Biochemist: How does a binder cover greasy side chains when charged ones lie right beside them? That is the problem at this site on citrate lyase holo-[acyl-carrier protein] synthase from Clostridium.

The target sequence is: MNRDLLIVGKKILVAKEKRYLKRLNFSENSNCIIELSLNVPGIPKVGPMWKLVFRLCVKAIEENIPSQLLFSDVNIAGYYAVFNSYISLTETKIRSCLIEEEAEWGRLVDIDCFKDNKKISRKDIGLKERKCMICSNPNSVCIGKHLHSVEELRKKAEVICKNLKWR

The starting minibinder, 65 residues long, is: MSLRELIIEVLRLNTRYFRPEGSGLGDKAEDVLREFIASGAEDEDSPEVQYARRAANSFIEIVLQ

The two are predicted to dock like this:
């Protein structure tokens, strides 16, 4: 059956669990944590198109949010970075949402913001939940009801990346 | 790895990584998989085995999203 896919999936889950521990490690000495990850459906989660998206987002964070890169990594779960933001949690979240909303690749990144290990949501600052990558439903509806296959989601993500390459 | 062993691993991963967030397999799918394990069903044509395979495949899709 899909034993090999489950083994890969387990490795991805373990890698993501290590991100949580890494974020906790940096929180003690940080004003506000920015956690950057990619929204890459399926496997592989590493490659030239995802690396480009990651580097563009790192650049956007550095240009728009007074911050310091603390850690970056690439593994089976994809690209990952942690920043210490020097401005308030609310302002960090506002600017992070602007990057996600304005960039062509913005739907392919998750820029999460924490203070004292507590995540701030879009709702907390009066913003609407992000839309699904494929349709106009709120993202939580499509994920919660599993409305789109990994293959459908990946094809959409790859189309977004393809448009970047022509530049 | 047998189908039964695969399903045990699916349930363990769902409990560890998804249930705390209210995500992953739904309650119905979890109940079906637990019943499958308890039954010891092995007939590939049985509804229990076919449903267990579909639920496992759905879980793998969730993990790979």

Structural biologist: Every structure and binding effect we discuss is computed rather than measured.

Biochemist: In binder helix 3, E61 rests against target V150 and hydrogen-bonds to its backbone. Is E to K at position 61 likely to hurt?

Structural biologist: Yes, it is predicted to hurt. Lysine only grazes V150, and losing the hydrogen bond is the likely cost.

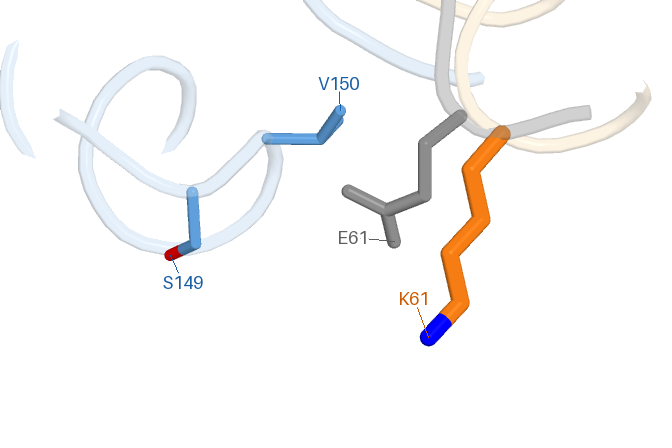
E to K at position 61 near target S149 and V150, with the old side chain gray, the new one orange and target residues blue. Dashes in these pictures mark polar contacts in a single prediction; some don't hold up in repeat predictions, and the text doesn't count them.

Biochemist: N57, in the same helix, hydrogen-bonds to target N2. Is N to L at position 57 worth pursuing?

Structural biologist: No, predicted binding is worse. Leucine still meets N2, but its side chain cannot hydrogen-bond, which probably matters.

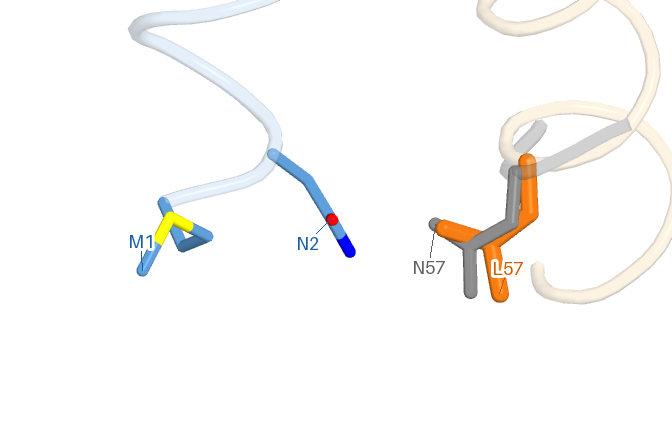
N to L at position 57, with target M1 and N2.

Biochemist: The binder's terminal Q65 touches target L153. Is Q to L at position 65 worth synthesizing for tighter binding?

Structural biologist: Probably not; modelled binding looks unchanged. Leucine meets target I143 and V150, and its backbone hydrogen-bonds to target K45. Binder F59 leaves target L6, perhaps offsetting those gains.

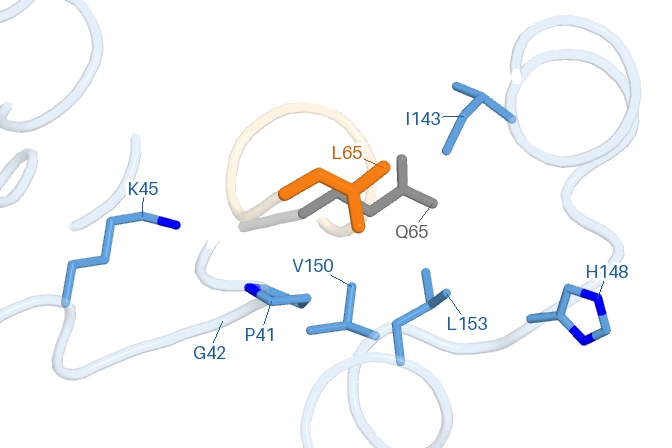
Q to L at position 65, with target K45, I143, V150 and L153.

Biochemist: In helix 1, binder L6 lies against target M1 and L6. Is L to N at position 6 an upgrade?

Structural biologist: More of a predicted sidegrade. Asparagine hydrogen-bonds to target K10, and the binder shifts, apparently trading packing on target L6 for packing on K10 and V14.

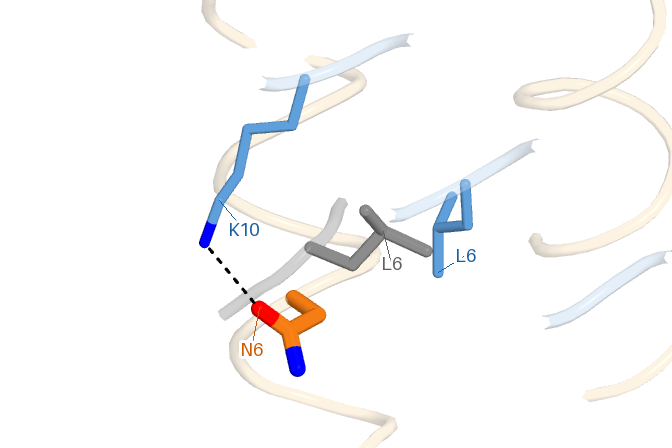
L to N at position 6, with target L6 and K10 and the old binder overlaid on the new pose.

Biochemist: Binder L13, also in helix 1, contacts target L6, K10 and L13. Would L to Q at position 13 harm the interaction?

Structural biologist: Yes, according to the prediction. Glutamine keeps only target L13, the pose moves, and binder Y17 loses its hydrogen bond to target E17. A polar amide probably suits this greasy patch poorly.

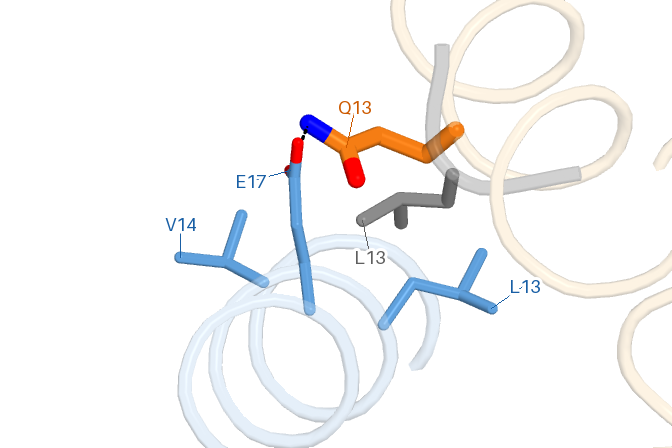
L to Q at position 13, with target L13, V14 and E17 and the old binder overlaid on the new pose.

Biochemist: A turn along, binder R16 forms a salt bridge with target E17. Is R to K at position 16 worth following up?

Structural biologist: Not for binding, which is predicted to stay level. Lysine keeps the bridge, so either positive side chain seems to serve.

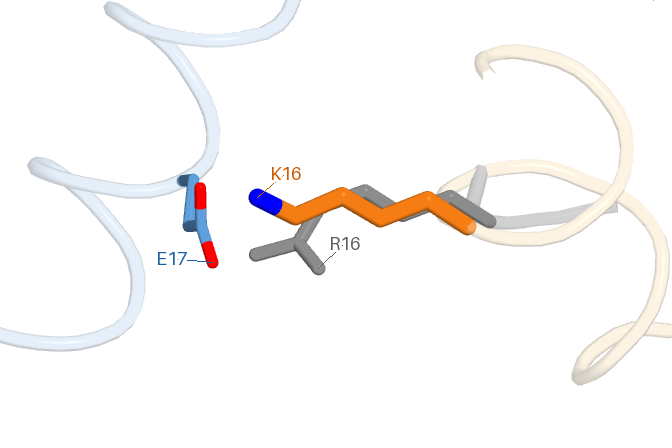
R to K at position 16, with target E17.

Biochemist: I60 in binder helix 3 nestles against target N2, L5 and L6. Is a design with I to L at position 60 worth making?

Structural biologist: No, it is expected to bind worse. Leucine retains only target L6, which binder L13 and F59 stop touching. Both side chains are hydrophobic, so the difference is probably shape.

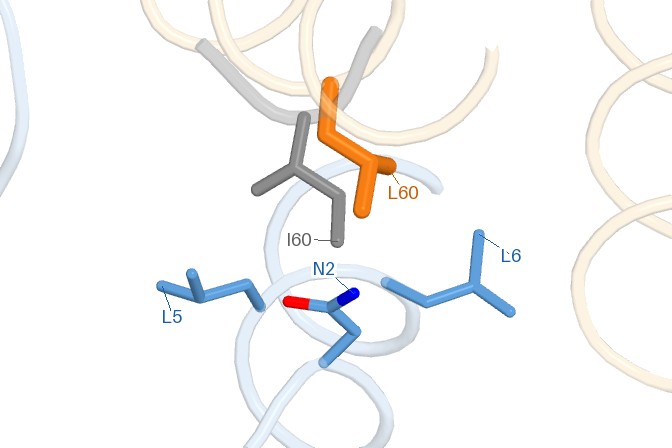
I to L at position 60, with target N2, L5 and L6.

Biochemist: N14 in binder helix 1 has no consistent target contact. Is N to L at position 14 an upgrade?

Structural biologist: Yes, a large predicted upgrade, and this becomes the working design. Leucine meets target L13, plausibly burying more hydrophobic surface. The binder also resettles: its L3 and L6 reach target R3 and its V10 reaches target K10, while its E9 and L13 leave target L6.

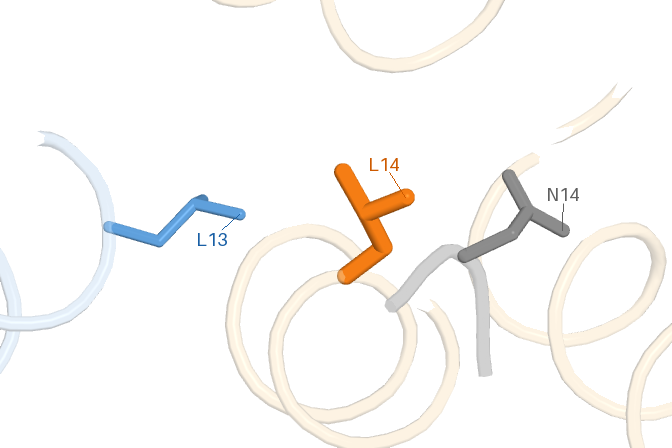
N to L at position 14, with target L13.

Biochemist: In this working design, E61 only brushes target L5 and V150. Is E to K at position 61 likely to hurt here?

Structural biologist: No, predicted binding stays about the same. Lysine lies against target L5. The same substitution probably hurts the starting design because there glutamate has a hydrogen bond to lose.

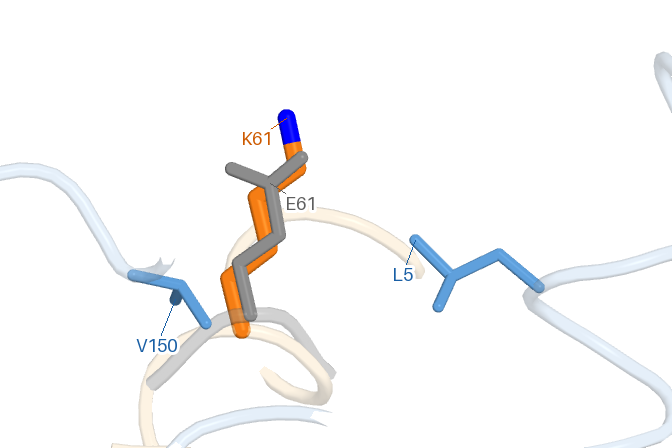
E to K at position 61, with target L5 and V150.

Biochemist: R53 in binder helix 3 leans on target M1 and L6. Is R to M at position 53 worth pursuing?

Structural biologist: Not for binding; the prediction hardly moves. Methionine keeps both contacts, suggesting that they rely on a long side chain more than on charge.

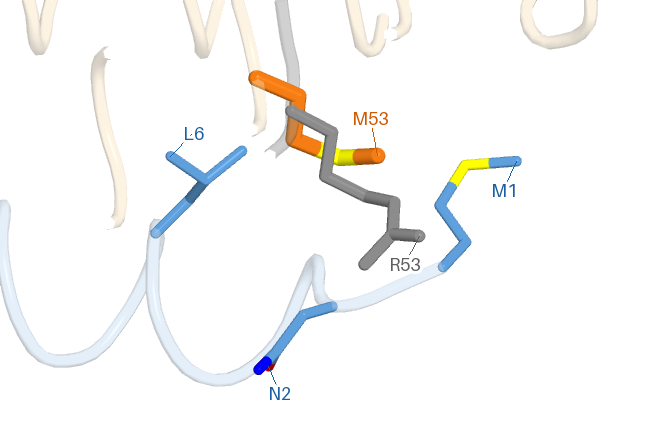
R to M at position 53, with target M1, N2 and L6.

Biochemist: L3, early in binder helix 1, touches target R3. Does L to W at position 3 merit synthesis?

Structural biologist: Probably not; computed binding is similar. Tryptophan adds target N2 and L6, but binder E44 loses its salt bridge with target R3, possibly cancelling the benefit.

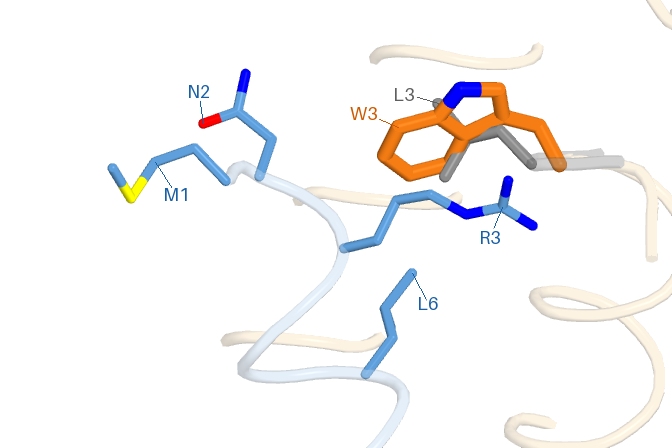
L to W at position 3, with target M1, N2, R3 and L6.

Biochemist: L64, ending binder helix 3, makes a backbone-to-backbone hydrogen bond with target G42. Is L to K at position 64 an upgrade?

Structural biologist: No, a large predicted downgrade. Lysine touches target I12, its backbone bonds to target K45 instead of G42, and binder I60 leaves target L5. A charge may be hard to accommodate in these partly greasy surroundings.

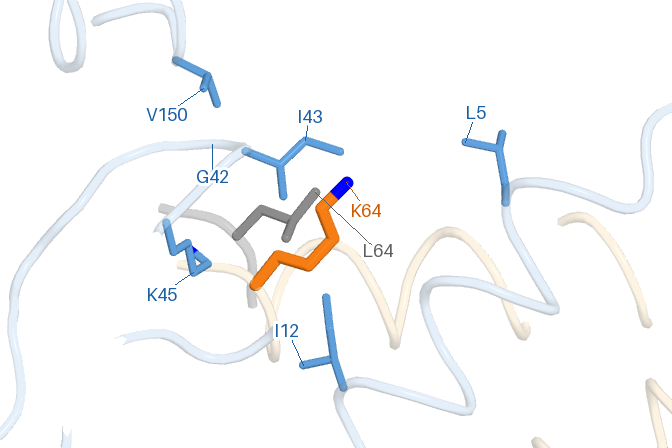
L to K at position 64, with target L5, I12, G42 and K45.

Biochemist: E9 in binder helix 1 lies along target K10 and forms a salt bridge with it. Would E to D at position 9 hurt?

Structural biologist: No, the modelled interaction holds steady. Aspartate keeps both the packing and the bridge, so its shorter reach seems sufficient.

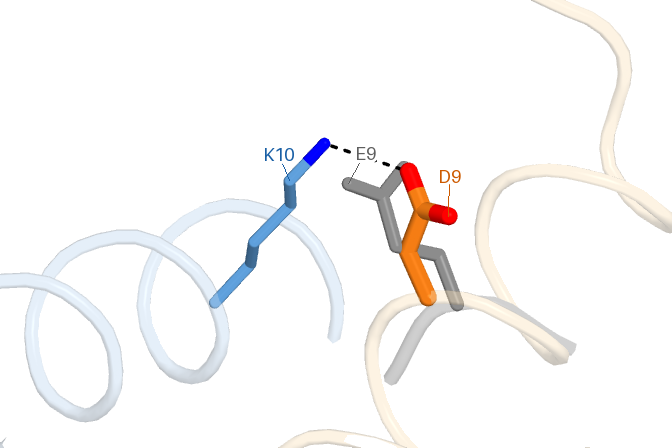
E to D at position 9, with target K10.

Biochemist: P20, at the end of binder helix 1, has no lasting contact with the target. Is P to R at position 20 worth pursuing?

Structural biologist: Yes, it is predicted to bind better, and it joins L14 in the working design. Arginine lies against target E17 and Y20 and forms a salt bridge with E17. Its length and charge probably extend the interface.

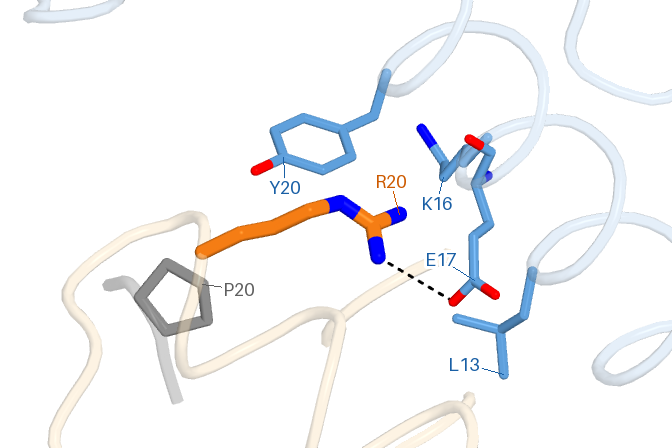
P to R at position 20, with target L13, K16, E17 and Y20.

Biochemist: Binder M1 has a backbone hydrogen bond to target R3. Is M to Q at position 1 worth synthesizing?

Structural biologist: Probably not; expected affinity is about the same. The bond persists, presumably because it needs no particular side chain.

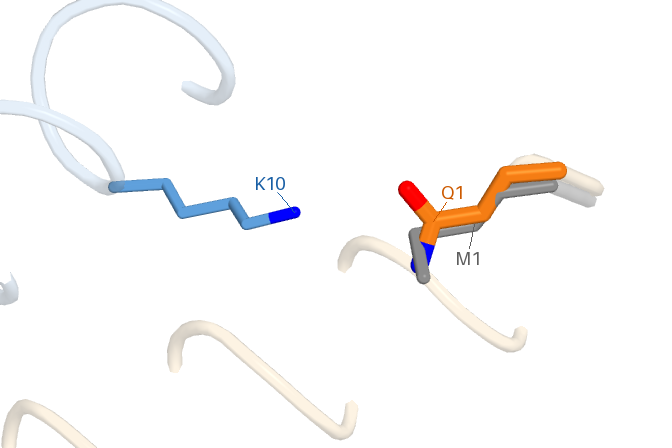
M to Q at position 1, with target K10.

Biochemist: Y17 in binder helix 1 covers target L13 and K16. Is Y to H at position 17 an upgrade?

Structural biologist: No, a sidegrade in the prediction. Histidine touches the same pair, so a smaller ring appears adequate.

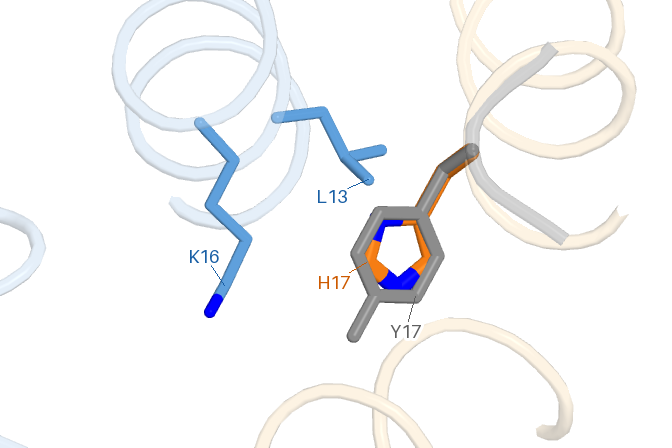
Y to H at position 17, with target L13 and K16.

Biochemist: Binder E9 still has its packing and salt bridge with target K10. Is E to W at position 9 likely to hurt?

Structural biologist: No, predicted binding is much the same. Tryptophan loses the bridge but lies against K10. Either the bridge contributes little or the ring compensates.

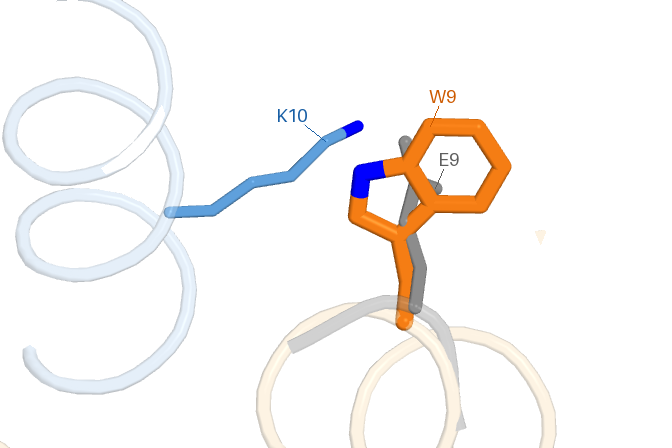
E to W at position 9, with target K10.

Biochemist: S2, in the binder's opening loop, scarcely reaches target R3. Is S to D at position 2 worth pursuing?

Structural biologist: Not for binding, where no real change is predicted. Aspartate also just skims R3, forming no salt bridge despite the opposite charges.

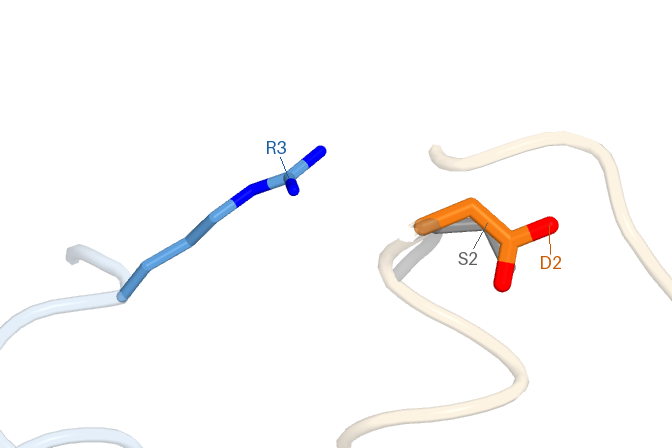
S to D at position 2, with target R3.

Biochemist: Which design comes out best overall?

Structural biologist: The one carrying N to L at position 14 and P to R at position 20. It is predicted to bind far better than the start, with a confidently modelled interface.

Its sequence is: MSLRELIIEVLRLLTRYFRREGSGLGDKAEDVLREFIASGAEDEDSPEVQYARRAANSFIEIVLQ

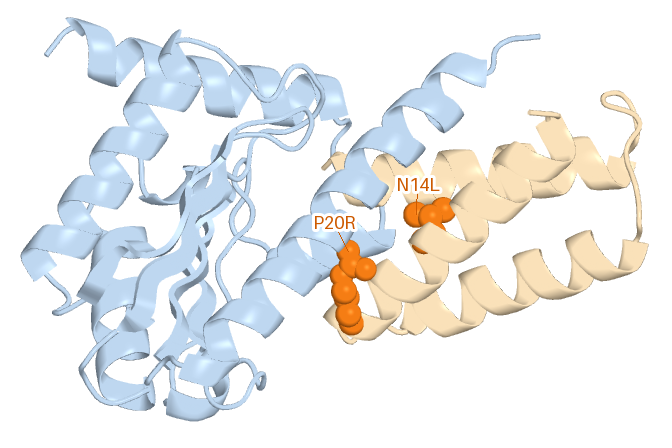
The whole final complex, with the target pale blue, the binder pale orange and side chains that differ from the start as orange spheres.

Biochemist: What does this target want from a binder?

Structural biologist: The predictions favor a hydrophobic center with polar edges. Binder leucines 13 and 14 cover the patch around target L13, and isoleucine 60 fits against target L5 and L6. Leucine 64 is favored where the binder's backbone meets target G42. At the edge, positive side chains at binder positions 16 and 20 pair with target E17, with arginine 20 also reaching target Y20.

Binder positions 1, 2, 3, 6, 9, 17, 53 and 65 tolerate the substitutions tried, without predicted gain. The predictions argue against glutamine at 13, leucine at 60, removing the hydrogen bonds at 57 and 61 when the pose supports them, and especially lysine at 64.